# Tuning a nanobody against a DnaA N-terminal domain

The target is the DnaA N-terminal domain-containing protein from Calidifontibacillus erzurumensis.

Target sequence: MEKTNAKKAGTCVLYSIQKGAIDSKELQQLWTKVQNHLENQLSKQSYETWVKPTELLEINHFKRETIIAVPNEFAQDWLQSRYTKIFKEALYNVTNCCFRVIFVERKEAES

Starting nanobody (both chains are numbered sequentially): QVQLVESGGALVQPGGSLRLSCAASGFELRYYNPRWYRQAPGKEREWVAGMTFYRGRKSYEDSVKGRFTISRDDARNTVYLQMNSLKPEDTAVYYCNVRRGGQYWGQGTQVTVSS

Co-folded model of the target and the binder:
């Protein structure tokens, strides 16, 4: 008697993440799911201020790391100090994997 | 607990070299942008060098460009400042700094360039 939205224990649900290579479309689709999860848990103002401007730049399955672009240094500090846990939980909800969450200023991430 | 500890400061003659180290503990330095500052007697603390974690971009204050090199060793959780062609005006207490939900500073290491 399992509900349709139940997750399998101990299994990462995104195979392309496990390969260590993911194209930009898959990366965007993953991030949209994470952002949608956070939207459902936050006030509209908190979501639009702190989550909506974010972009997933990289996901490294081997290191269990995600690199997330944010608009500026203030957002980086705030998210790192206040939002690390909730982003980790959202990533776990979507991927069934524990990832470290690393925030980087968008201007640093530009080539 | 979060700590930064600088070392390597010494008395050195003009034209000499030193390598400063900043050992971090309580967090992984790899994910942060370390910076070096210095403060000479009677002066404001001034930025000297910085390095970004993501692209590894290095930047320097104009008076030290070509003479100083910032680097990092993530395995040792340490950032370095290689200082070459030292001048008397480089005499200062050198601090490392990271921004991590606030500013974190080491206690500093004294560099003295004098005959």
């Amino acid at each position: 008697m399992e509900k349709t939205n139940a997750k399998k224990a101990g299994t990462c649900v995104l195979y392309s993440i496990q390969k260590g290579a993911i194209d930009s479309k898959e990366l965007q689709q993953l991030w949209t799911k994470v952002q949608n999860h956070l939207e459902n848990q936050l006030s509209k103002q908190s979501y639009e201020t702190w989550v909506k401007p974010t972009e997933l730049l990289e996901i490294n399955h081997f290191k269990r790391e995600t690199i997330i672009a944010v608009p500026n240094e203030f957002a980086q500090d705030w998210l790192q100090s206040r939002y690390t846990k909730i982003f980790k939980e959202a990533l776990y909800n979507v991927t069934n994997c524990c990832f470290r969450v690393i925030f980087v200023e968008r201007k640093e991430a530009e080539s | 607990q979060v700590q930064l500890v600088e070392s390597g400061g010494a008395l050195v003659q003009p034209g000499g070299s030193l390598r400063l180290s900043c050992a971090a503990s309580g967090f992984e330095l790899r994910y942060y942008n370390p910076r070096w500052y210095r403060q000479a007697p009677g002066k404001e603390r001034e930025w000297v060098a910085g390095m970004t974690f993501y692209r590894g971009r290095k930047s320097y204050e104009d008076s030290v460009k070509g003479r100083f090199t910032i680097s990092r060793d993530d395995a040792r959780n340490t950032v370095y400042l290689q200082m070459n062609s030292l001048k008397p005006e480089d005499t200062a207490v050198y601090y490392c700094n990271v921004r991590r939900g606030g500013q974190y500073w080491g206690q500093g290491t004294q560099v003295t360039v004098s005959s």

Every structure and binding effect here is computed by a prediction model, not measured.

## CDR1 and the loops alongside it

Round 1. True or false: Tyr31Asn is predicted to bind less tightly than the starting design, our first reference? In CDR1, Tyr31 hydrogen-bonds to the target's Glu65 and Arg100 and rests against both and Ile102.

Prediction: true. The model cannot place the variant confidently. Small, polar asparagine probably covers this patch poorly.

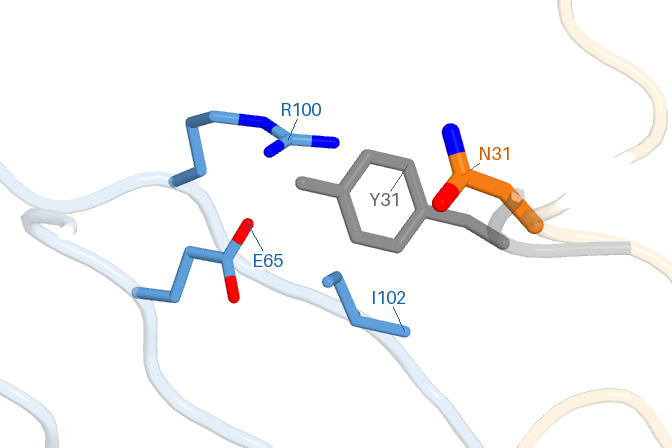
Tyr31Asn near target Glu65, Arg100 and Ile102, with the old side chain gray, the new one orange and target residues blue. In every panel, a dashed line is a polar contact in that particular model; the text follows the consensus of the predictions, so the two can differ.

Round 2. Should Phe53Met + Gly101Asn count as a predicted gain of binding? Phe53 in CDR2 lies against target Ile102 and Val104, with a backbone hydrogen bond to Glu108. Gly101 in CDR3 only grazes Asp77 and Ser81.

Prediction: yes, and this becomes the reference. Met53 keeps just the Val104 contact, while Asn101 hydrogen-bonds to Ser81 and, through its backbone, to Asp77. The binder's Gly102 also bonds to Asp77. Better anchoring of CDR3 may explain the gain, though neither mutation is tested alone.

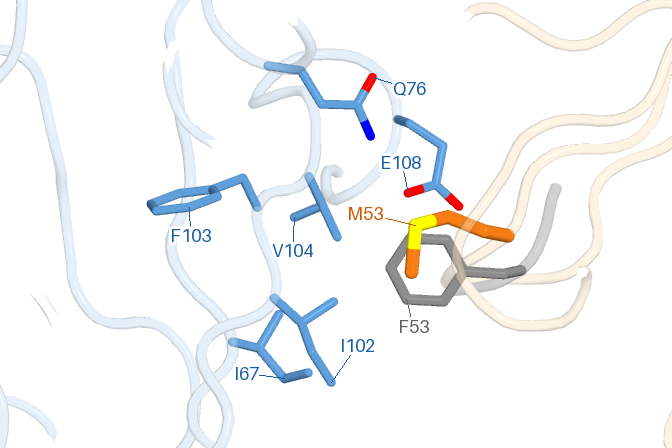
Phe53Met near target Ile102, Val104 and Glu108.

Round 3. After Tyr32Thr, how well is the nanobody expected to bind? This CDR1 tyrosine just brushes target Gln80.

Prediction: probably far less well, with no reliable pose. So light a contact doesn't explain the loss; the ring may support the loop's shape.

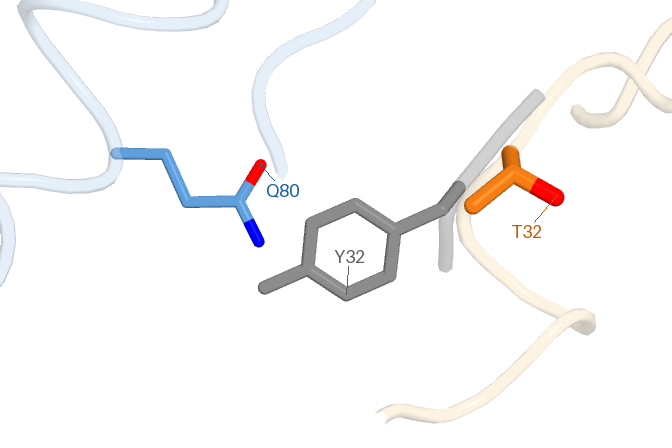
Tyr32Thr beside target Gln80.

Round 4. True or false: Tyr31Glu + Gly102His weakens predicted binding? Tyr31 hydrogen-bonds to target Arg100 and leans on it and Ile102. Gly102 in CDR3 makes a backbone bond to Asp77.

Prediction: true, by a wide margin, and the pose is uncertain. Glutamate may suit greasy Ile102 and acidic Glu65 poorly, or histidine may crowd CDR3.

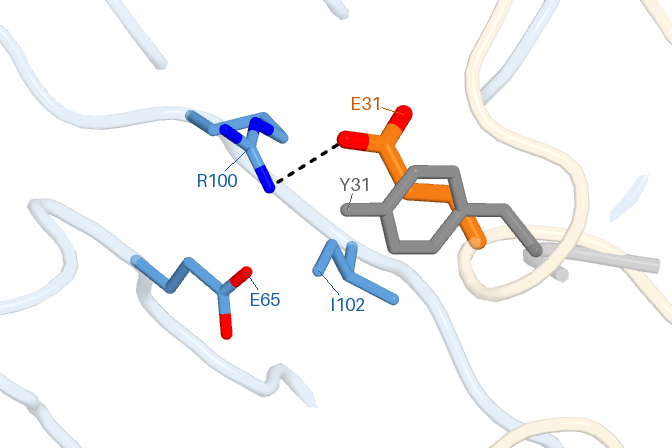
Tyr31Glu near target Glu65, Arg100 and Ile102.

## The target's strand surface and Asp77 helix

Round 5. Is Met53Phe + Tyr54Phe predicted to be a gain-of-binding variant? Met53 touches target Val104. Its neighbor Tyr54 spreads over Glu58, Ile67, Val104, Glu108 and Ala109, hydrogen-bonding to Glu58 and, by its backbone, to Glu108.

Prediction: no, modelled binding is about unchanged, so the reference stays. Phe53 regains Ile102, while Phe54 loses both hydrogen bonds but keeps Ile67, Val104 and Ala109. Nonpolar contact may matter most here, or the two changes may cancel.

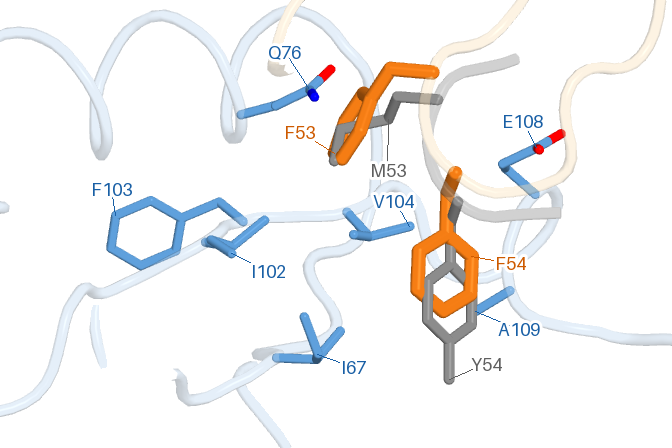
Met53Phe + Tyr54Phe near target Ile67, Ile102, Val104 and Ala109.

Round 6. How well is Arg100Phe + Gly102Lys expected to bind? The binder's own Arg100, in CDR3, skims target Asp77, to which Gly102 makes its backbone bond.

Prediction: probably much less well, and no trustworthy pose emerges. This pair and round 4's both replace Gly102, hinting that the loop needs flexibility there, though losing the positive charge at 100 could also matter.

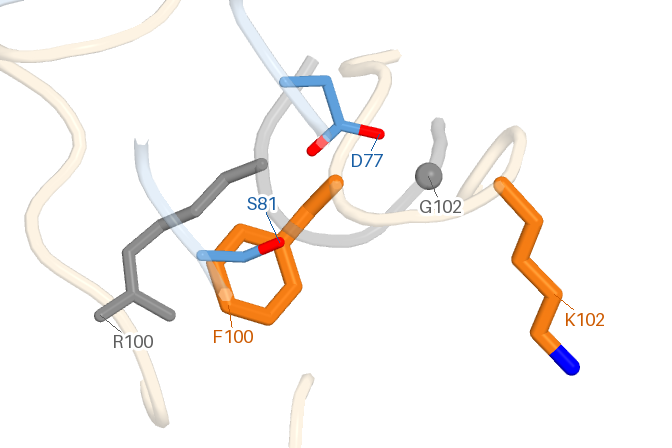
Arg100Phe + Gly102Lys near target Asp77 and Ser81.

Round 7. True or false: Thr52Asp + Arg99Leu is predicted to bind less tightly than the reference? Thr52 in CDR2 touches and hydrogen-bonds to target Glu108. Arg99 in CDR3 lies along Glu73, Phe74 and Asp77, forming a salt bridge with Asp77.

Prediction: true, far less tightly, without a confident placement. Adding a negative charge and removing a positive one both plausibly hurt against this acidic surface.

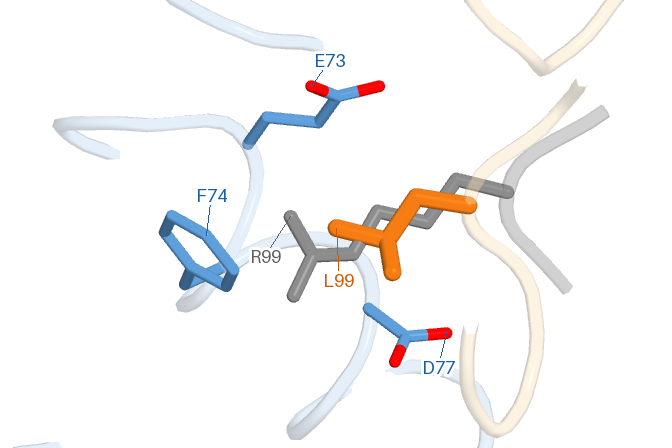
Arg99Leu near target Glu73, Phe74 and Asp77.

Round 8. Should Arg35Tyr + Tyr54Met be considered a predicted gain? Arg35 in CDR1 forms a salt bridge with target Glu73, and Tyr54 covers the patch around Ile67 and Val104.

Prediction: no, it loses heavily and finds no dependable pose. The missing charge pair, the missing flat ring, or both could be responsible.

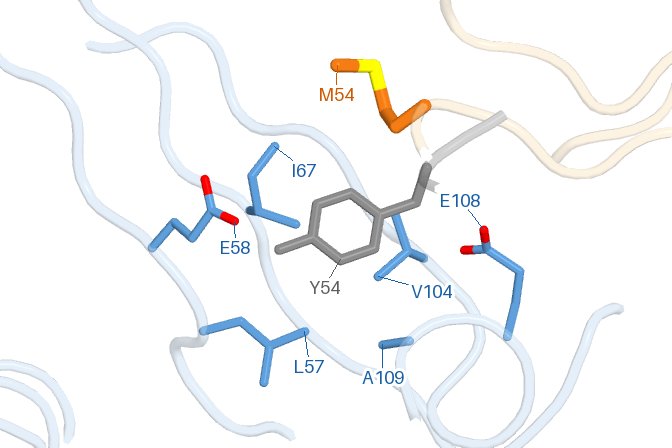
Tyr54Met, laid onto the earlier design's pose, near target Glu58, Ile67, Val104 and Ala109.

Round 9. After Tyr31Leu + Arg100Lys, how well is the design expected to bind? Tyr31 contacts target Arg100 and Ile102, while the binder's Arg100 hardly reaches Asp77.

Prediction: probably better, and the reference now carries both mutations. Leu31 touches only Ile102, Lys100 remains peripheral, and the binder's Asn33 gains a hydrogen bond to Glu73. A compact nonpolar side chain may let CDR1 settle better, though this round cannot divide the credit.

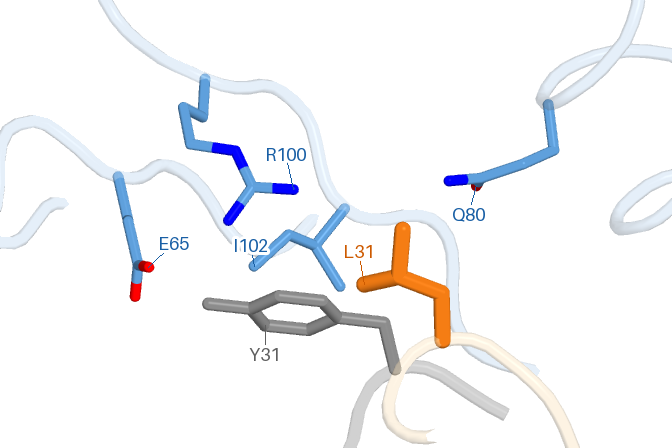
Tyr31Leu near target Glu65, Gln80, Arg100 and Ile102.

Round 10. True or false: Tyr54Phe + Asn101Gly loosens modelled binding? Tyr54 hydrogen-bonds to target Glu58 and Glu108 while covering Ile67 and Val104. Asn101 bonds to Asp77 and Ser81.

Prediction: true, severely, leaving the pose unresolved. Phe54 was tolerated in round 5, so suspicion falls on losing Asn101, although the surrounding sequence differs.

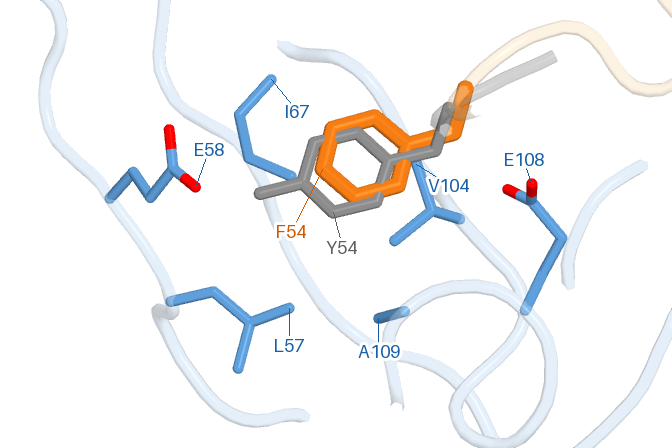
Tyr54Phe near target Glu58, Ile67, Val104 and Ala109.

## Around the target's Glu105 and Glu108

Round 11. Does Thr52Lys qualify as a predicted gain-of-binding mutation? Thr52 sits against target Glu108 and hydrogen-bonds to it.

Prediction: yes, a large gain, making this the reference. Lys52 lies against Glu105 and Glu108 and forms a salt bridge with Glu105. In CDR1, Tyr32 now presses on Gln80 and Asn33 bonds to Gln76, while Tyr54 and Arg55 give up backbone bonds to Glu108. Lysine likely supplies both the reach and the charge this acidic patch favors.

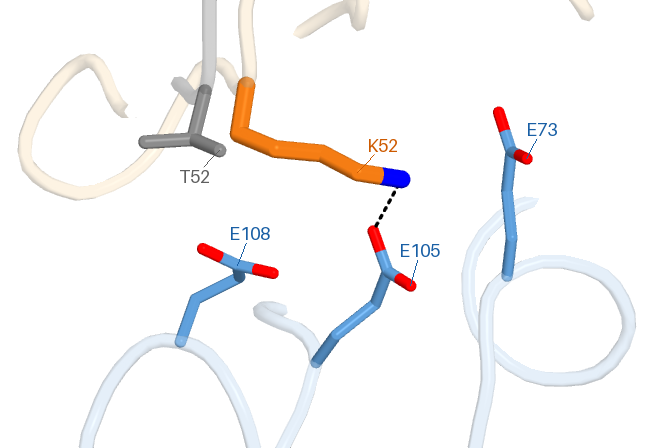
Thr52Lys near target Glu73, Glu105 and Glu108.

Round 12. How well is the nanobody expected to bind after Asn33Tyr? This CDR1 asparagine hydrogen-bonds to target Glu73, Gln76 and Glu105.

Prediction: probably far less well. Tyr33 lies against Glu73, Glu105 and Glu108, bonding to Glu108 and the Glu105 backbone. But the original hydrogen bonds go, as does Tyr32's bond to Gln80. The bulky ring seems to disrupt a network that a small amide fits.

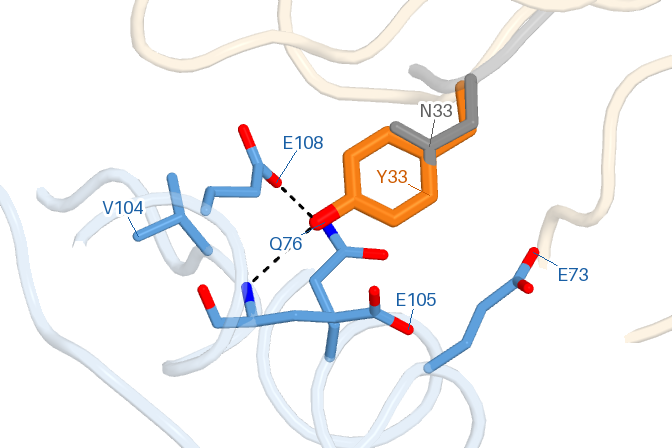
Asn33Tyr near target Glu73, Gln76, Glu105 and Glu108.

Round 13. True or false: Lys52Ser + Asn101Gly is predicted to bind less tightly? Lys52 pairs with target Glu105, and Asn101 now hydrogen-bonds to Asp77 and Arg82.

Prediction: true, much less tightly, with no convincing pose. Serine cannot make the salt bridge and glycine has no side chain to offer Arg82, so two anchors probably go at once.

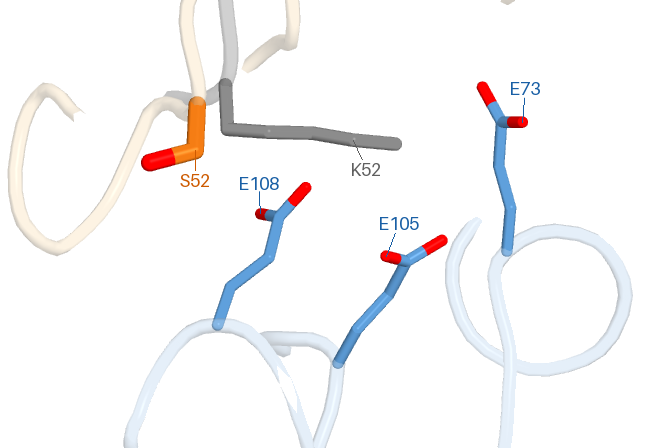
Lys52Ser near target Glu73, Glu105 and Glu108.

## Contacts with the target's Ile102, Arg82 and Glu105

Round 14. Should Leu31Trp + Asn101Phe be called a predicted gain? Leu31 rests on target Ile102, and Asn101 bonds to Asp77 and Arg82.

Prediction: no, it is a large loss. Trp31 reaches target Arg100, Ile102 and Gln80. Phe101 lies against Trp78, Ser81 and Arg82 but loses the Arg82 hydrogen bond. Salt bridges from the binder's Glu28 and Arg30 to target Arg100 and Glu65, respectively, also vanish. The added bulk may cost more in polar contacts than it returns.

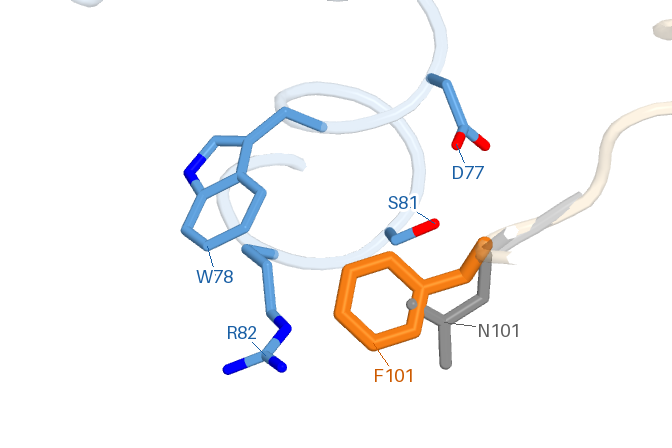
Asn101Phe near target Asp77, Trp78, Ser81 and Arg82.

Round 15. After Lys52Arg, how well is the design expected to bind? Lys52 touches target Glu105 and Glu108, with a salt bridge to the former.

Prediction: probably far less well. Arg52 forms salt bridges with both glutamates, yet hydrogen bonds from the binder's Tyr32, Asn33 and Arg55 to Gln80, Glu105 and Ala109, respectively, disappear. Charge alone seems insufficient, as arginine's broader tip may displace its neighbors.

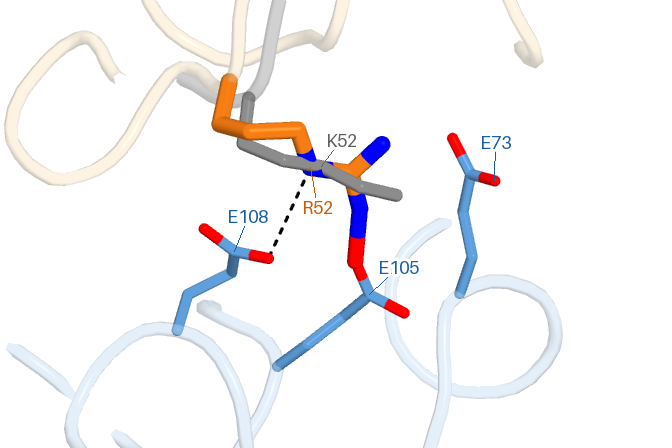
Lys52Arg near target Glu73, Glu105 and Glu108.

Round 16. True or false: Leu31Tyr is predicted to bind less tightly than the reference? Leu31 contacts only target Ile102.

Prediction: true. Tyr31 keeps Ile102 and adds hydrogen bonds to target Arg100 and Gln80, but the binder's Glu28 loses its salt bridge to that arginine. Tryptophan accompanied the same loss, so large rings may interfere with the pairing. This lone reversal supports a role for leucine in round 9's gain.

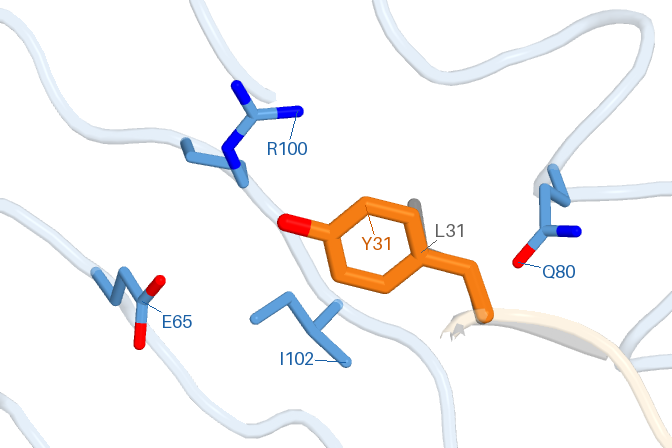
Leu31Tyr near target Glu65, Gln80, Arg100 and Ile102.

## What this target wants

The best design is the one from round 11, carrying Tyr31Leu + Thr52Lys + Phe53Met + Arg100Lys + Gly101Asn. It is predicted to bind far better than the starting nanobody, with a confidently modelled interface.

Its sequence: QVQLVESGGALVQPGGSLRLSCAASGFELRLYNPRWYRQAPGKEREWVAGMKMYRGRKSYEDSVKGRFTISRDDARNTVYLQMNSLKPEDTAVYYCNVRKNGQYWGQGTQVTVSS

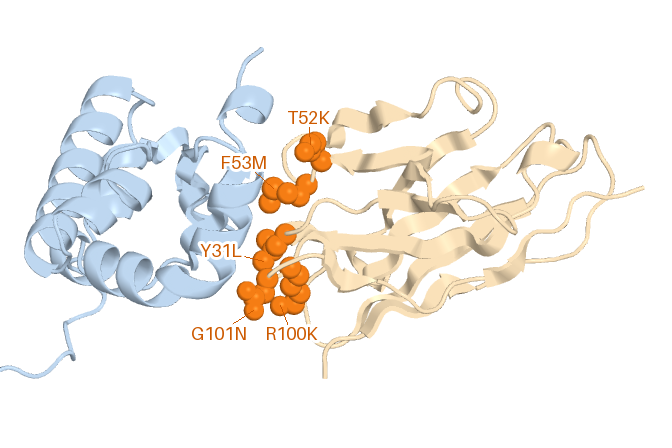
The whole final complex, with the target pale blue, the binder pale orange and side chains that differ from the start as orange spheres.

The predictions favor well-fitted positive charges against the target's acidic residues. The clearest case is lysine at binder position 52, facing Glu105. Arg35 and Arg99, near Glu73 and Asp77, also look worth keeping, though each was changed only as part of a pair.

On the target's strands, they favor leucine at binder position 31 against Ile102, methionine or perhaps phenylalanine at 53 against Val104, and an aromatic ring at 54 over Ile67. Along the helix from Glu73 to Arg82, they favor the binder's Tyr32 and Asn33 and, more tentatively, Asn101 and Gly102.

They argue against acidic replacements near the target's glutamates, asparagine or large rings at 31, threonine at 32, tyrosine at 33 and arginine at 52. New contacts at one position are a poor guide when its neighbors lose their hydrogen bonds and salt bridges.